# Side-chain swaps in a minibinder against a Streptomyces P10 family protein

The target is a nucleopolyhedrovirus P10 family protein from Streptomyces.

Target sequence: MTADVWSTEVRRRLALGRLLPLGEAEDGAWVTERAAGAVLRAACASVQGLAVTSLRLALADPAAAGVPAVPPPPSGLPPGDVGAVVEVAVWGSGRPRADEVRGAMLAASSARLGLRLTRVDIRVTTLLDAPAPPTPPPPPPGARPGPPLAVPGVAFLTAELGVLPGCVEVGVSAGYRVVEVVRGVRGVVGGGVAVLVTWVG

Starting binder: MKALNFPVLVKNEDGEYELMDVPFAGSSEDALLNSAVQFALDYDLPIDLDGVEVIDVSDEELARKRAEFERRRAAAQ

Backbone model:
Amino acid sequence: MTADVWSTEVRRRLALGRLLPLGEAEDGAWVTERAAGAVLRAACASVQGLAVTSLRLALADPAAAGVPAVPPPPSGLPPGDVGAVVEVAVWGSGRPRADEVRGAMLAASSARLGLRLTRVDIRVTTLLDAPAPPTPPPPPPGARPGPPLAVPGVAFLTAELGVLPGCVEVGVSAGYRVVEVVRGVRGVVGGGVAVLVTWVG
Amino acid sequence: MKALNFPVLVKNEDGEYELMDVPFAGSSEDALLNSAVQFALDYDLPIDLDGVEVIDVSDEELARKRAEFERRRAAAQ
């Protein structure tokens, strides 16, 4: 791998962010920070006068983290509650609506993801004269064939995190709750396999 | 051994940035990348991502470089 290829690959993987535990320890599943973040950011699109400019996701209490039911992927965070640190830009009357961001993220986390989001820390860091332009969602990655494609809600198989032994990596279609799709995938791949979600429509 | 080297910008005593090499080893290219990216996600200071490269290092040299980085990081706090 040449220096350009290495730096490009590092940048690409940095864009995926942390590998967060999804659902319960029994689920043996993870979602990338970018994929979860895209869902949470989209949920905030209806909050008037406010745009999310930074969203970081991490374990809320690393000391309380549990043990996953499958061997974890490299850099997979252990099972536990997730916390969000959110920076927002506001214009017009957007400042008092920061609490609506918390509500939108918590609701989307439960309804769309099944991510155990238990803390949302919001900071207003930027004041704007006019609305911020929207942040486009990440594009879907290249697709790969395989048996989990038969599971409802699996949009494609992929390898954004590389070829990792004992792991299967999927994108999840819009209109599905991610943790339920993962449970469907577990039914096909069996125990001992980590299920990684790197894209959510 | 093969290691993925991150050139990290660290402030010296004069307040100027200088490059420091922080290498990561792994059992495969993908494991190495994932471990190194986890470091980059946790590091809150500039990294020269265009300078990331694979290097040949001994276990002793890798440990020495990692220890030096941690020593400089602790001194900066």

Every structure and binding outcome described here is computed, not measured.

## Step 1: E29→T

Introduced into this binder, E29→T is predicted to be neutral for binding. In the binder's first helix, glutamate touches target M1 and W6, while the shorter threonine reaches only W6. The M1 contact appears dispensable, and the starting design remains the parent.

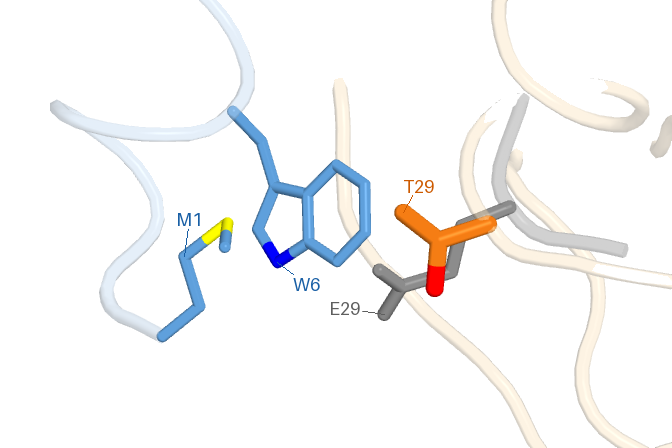
E29→T beside target M1 and W6, with the old side chain gray, the new one orange and target residues blue. Each close-up shows one of several predicted models, with close polar atoms joined by dashes; some don't hold up in repeat predictions, and the text doesn't count them.

## Step 2: L33→S

With L33→S, predicted binding is diminished. This helical leucine lies against target W6, E9 and R13, whereas the serine variant cannot be placed reliably. A small polar group probably leaves too much of that surface uncovered. The parent stays.

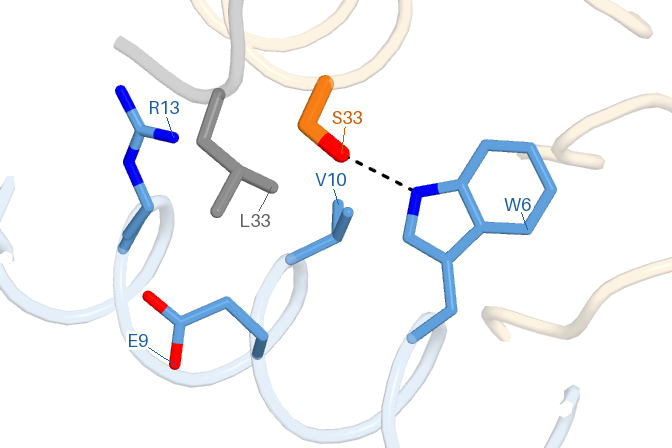
L33→S with target W6, E9, V10 and R13.

## Step 3: L32→K

The L32→K variant outperforms the parent in predicted binding and replaces it. Leucine at this helix position touches target W6, but lysine makes no lasting contact. Binder V52 now meets W6, L49 trades target L14 for V10, and the L41 backbone hydrogen-bonds to target R18. Binder D50 loses its salt bridge to target R11. The benefit may come from this resettling of the interface.

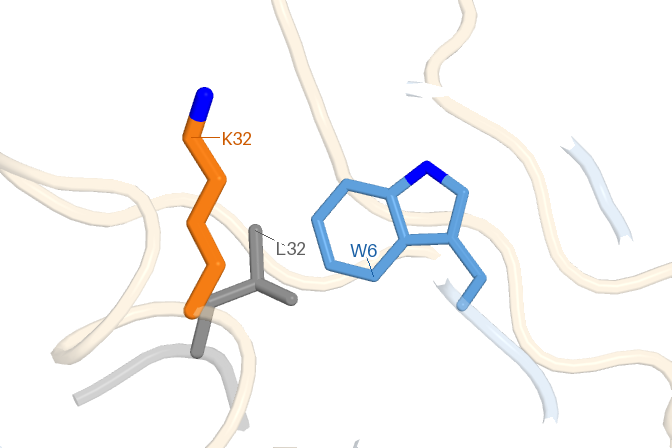
L32→K near target W6.

## Step 4: L33→I

L33→I is a neutral change for modelled binding and is not kept. Both side chains contact target W6, V10 and R13. Unlike serine, isoleucine retains the nonpolar bulk that this site seems to need.

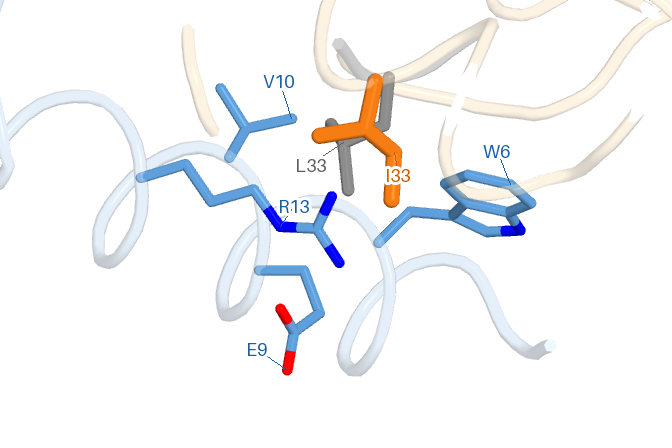
L33→I among target W6, E9, V10 and R13.

## Step 5: N34→G

In the N34→G mutant, predicted binding is preserved. The helical asparagine hydrogen-bonds to target R13 and the L161 backbone, while glycine only grazes R13, P74 and S75. Binder D30 also loses its salt bridge to R13. The contacts do not explain why these losses are tolerated, and the parent is unchanged.

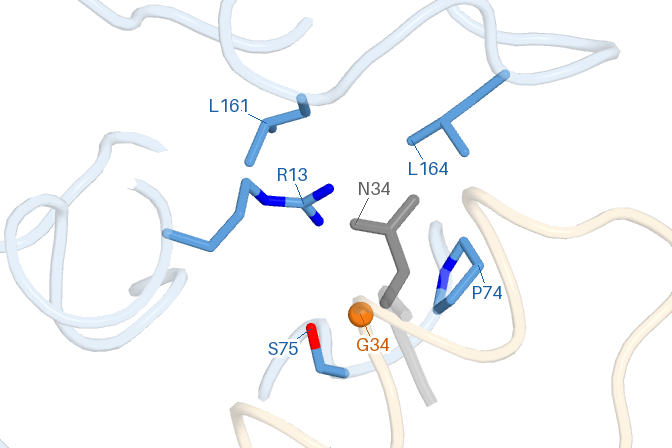
N34→G with target R13, P74, S75, L161 and L164.

## Step 6: A40→E

The A40→E variant falls far below the parent in predicted binding and is discarded. Alanine, further along the same helix, brushes target L14, and with glutamate no dependable binding arrangement emerges. A larger, charged group is probably hard to accommodate beside this nonpolar surface.

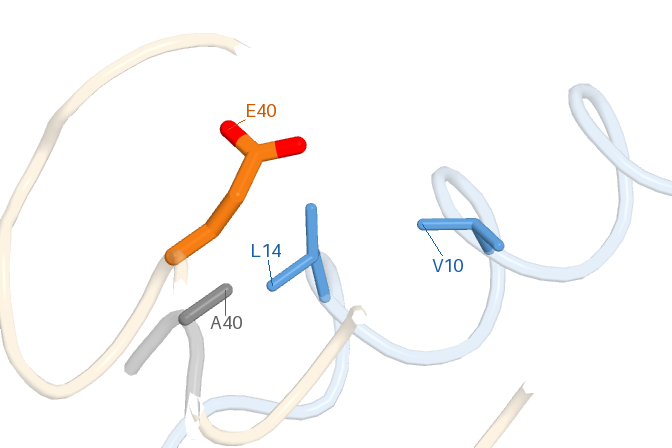
A40→E facing target V10 and L14.

## Step 7: L4→V

Introduced into the binder's first strand, L4→V leaves expected binding about the same. Valine touches target W6 as leucine does, and binder V37 adds a contact with target V10. The swap is not carried forward.

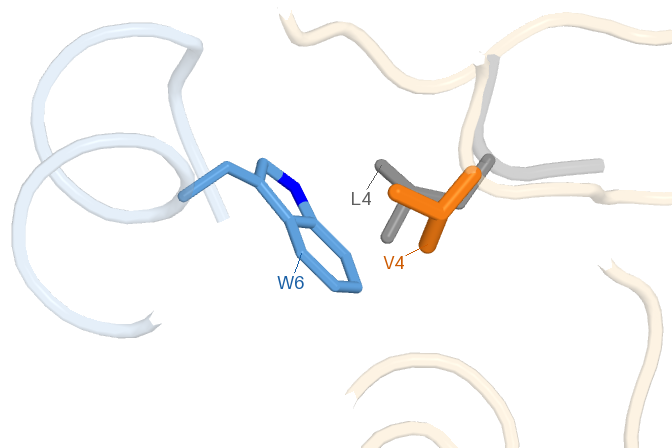
L4→V beside target W6.

## Step 8: D30→N

With D30→N, predicted binding is enhanced, giving a new parent. The helical aspartate forms a salt bridge with target R13 and a hydrogen bond to the V163 backbone. Asparagine hydrogen-bonds to R13 and the backbones of L161 and G162, still resting against G162. Its amide can both donate and accept hydrogen bonds, which may suit this target loop better than a carboxylate. Elsewhere, binder N34 gains contact with target P74, and binder L41 loses its bond to R18.

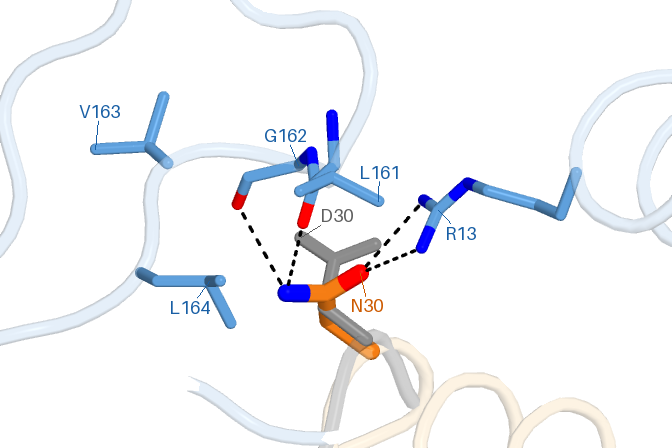
D30→N with target R13 and L161 through L164.

## Step 9: L4→Y

The L4→Y variant underperforms the parent in modelled binding and is set aside. Tyrosine keeps the contact with target W6 and adds a hydrogen bond to the M1 backbone. Binder A36 and V37 gain contacts with target W6 and V10, respectively, but binder E29 and V54 lose W6. The ring may disturb its neighbors in this background.

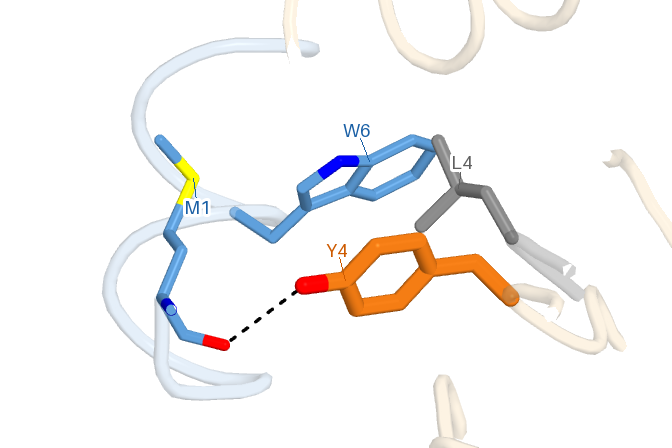
L4→Y with target M1 and W6.

## Step 10: L4→V

Introduced into the parent that now carries N30, L4→V is a predicted setback and is dropped. Valine again touches target W6, and binder L41 gains a contact and a backbone hydrogen bond with target R18. These contacts do not explain the decline, but the contrast with step 7 suggests that background matters.

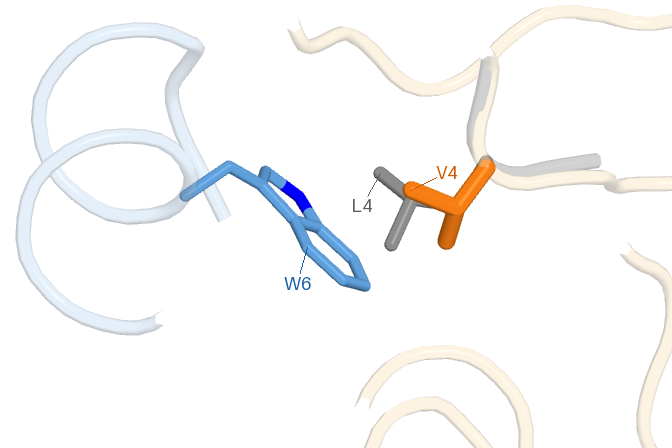
L4→V near target W6.

## Step 11: N34→D

In the N34→D mutant, expected binding is diminished, so the parent stands. Aspartate keeps the contact with target P74 and adds L164, but lacks asparagine's hydrogen bond to R13. Binder N30 loses its bond to the target L161 backbone, while binder L41 regains its bond to R18. Since glycine was tolerated earlier, the added charge or the effect on N30 may matter more than the missing R13 bond.

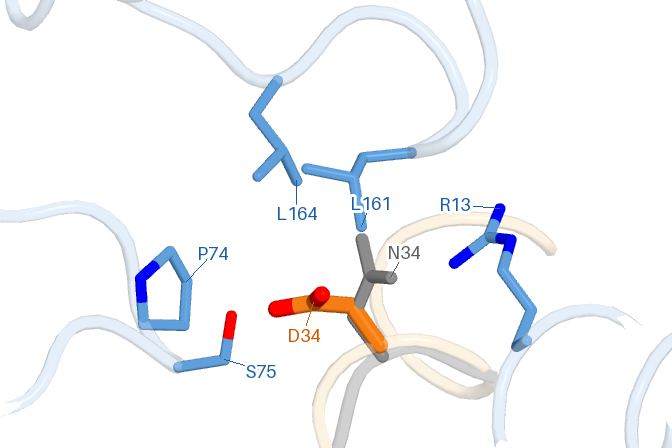
N34→D with target R13, P74, S75, L161 and L164.

## Step 12: F6→V

The F6→V variant surpasses the parent in predicted binding and takes its place. Phenylalanine in the first strand touches target V10, whereas valine has no consistent target contact. Binder V52 newly reaches target S7. Removing the ring may let the surrounding surfaces fit together better.

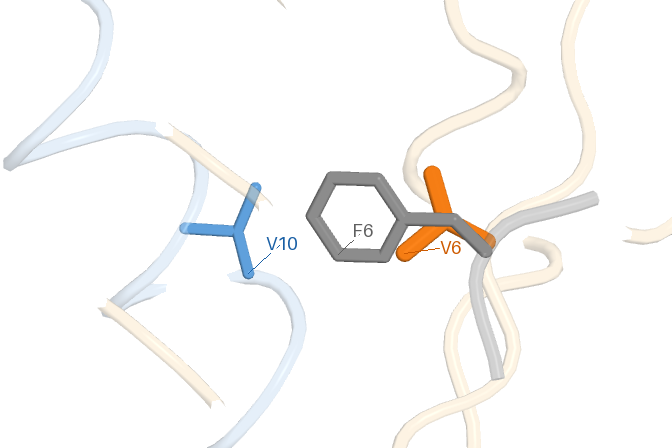
F6→V near target V10.

## Step 13: E29→L

E29→L is a setback for computed binding and is not retained. Leucine touches target W6 just as glutamate does, but binder L33 loses its own W6 contact. The added nonpolar bulk may interfere with that more central interaction.

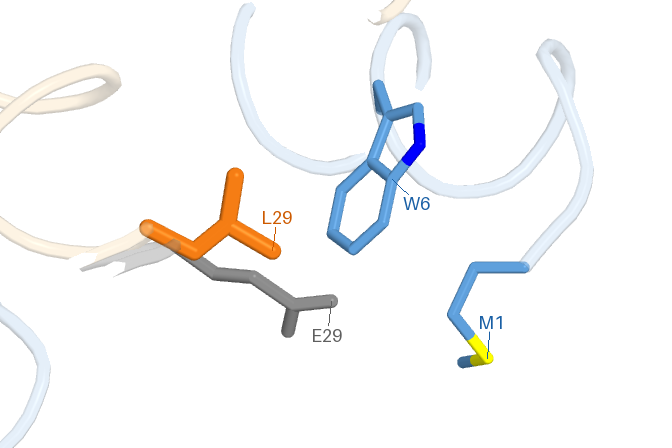
E29→L with target M1 and W6.

## Step 14: N34→R/Q38→E

With N34→R/Q38→E, predicted binding is greatly diminished, and the parent is kept. Arginine touches target P74 and L164 but loses asparagine's hydrogen bonds to R13 and the L161 backbone. Binder N30 loses its L161 bond too, as in step 11. One helical turn away, glutamate keeps glutamine's contact with target S75, hydrogen-bonds to it and reaches P74. Repulsion between binder R34 and target R13 is plausible, but neither swap is tested alone.

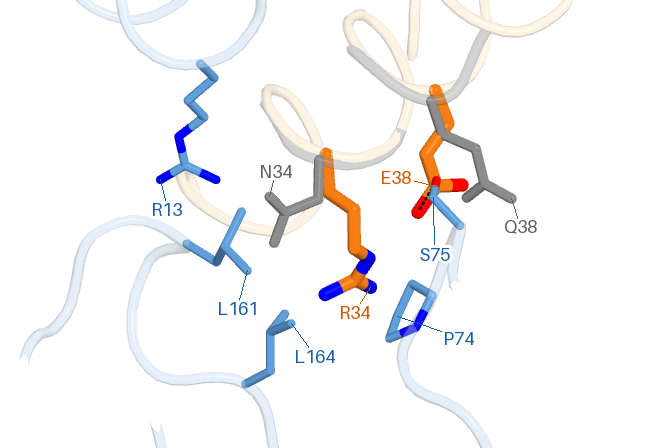
N34→R/Q38→E with target R13, P74, S75, L161 and L164.

## Step 15: L4→Y/L33→I

The L4→Y/L33→I variant outperforms the parent in predicted binding and is adopted. Tyrosine keeps target W6 and hydrogen-bonds to the M1 backbone. Isoleucine adds target M1 and V10 to leucine's contacts with W6, E9 and R13. Binder K2 also bonds to the M1 backbone, and binder V6 and A36 meet W6. Binder E29, N34 and V52 lose their links to target W6, L161 and S7, respectively.

On earlier parents, L4→Y alone was unfavorable and L33→I neutral, so neither can take the credit. They may cooperate, or F6→V may have made room for the tyrosine.

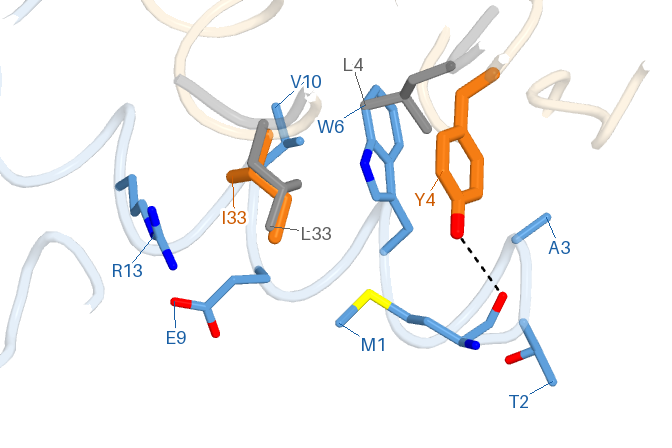
L4→Y/L33→I with target M1, T2, A3, W6, E9, V10 and R13.

## The resulting design

The best design carries L4→Y/F6→V/D30→N/L32→K/L33→I. Its predicted binding is far better than that of the starting binder, and its interface is modelled with confidence.

Final binder: MKAYNVPVLVKNEDGEYELMDVPFAGSSENAKINSAVQFALDYDLPIDLDGVEVIDVSDEELARKRAEFERRRAAAQ

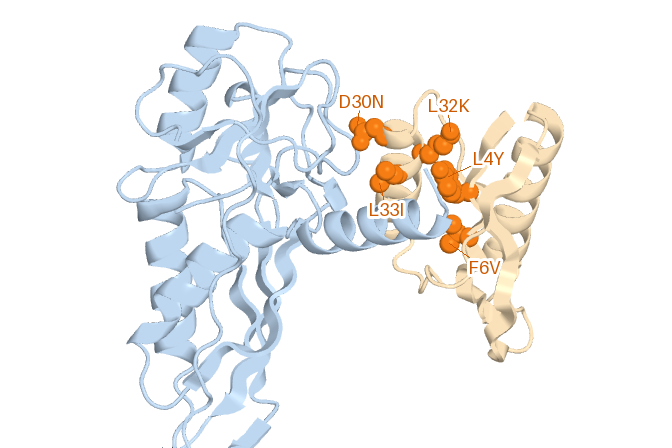
The whole final complex, with the target pale blue, the binder pale orange and side chains that differ from the start as orange spheres.

## What the target wants

The predictions favor nonpolar coverage of the target helix bearing W6, V10, R13 and L14. Binder position 33 is central and suits leucine or isoleucine. A36 and V54 flank the end near W6, while V37, A40, L41 and L49 continue the interface toward target R11, L14 and R18. Tyrosine at binder position 4 is favored only in the design that also has V6 and I33. Direct contact is not always an advantage: lysine at 32 and valine at 6 are each preferred to a hydrophobic residue that touched the target.

Beside target R13 and the L161–G162 backbone, the predictions favor neutral hydrogen-bonding groups, with asparagine at binder position 30 and asparagine retained at 34. They argue against serine at 33, leucine at 29, aspartate at 34 and, most strongly, glutamate at 40 and the R34/E38 pair.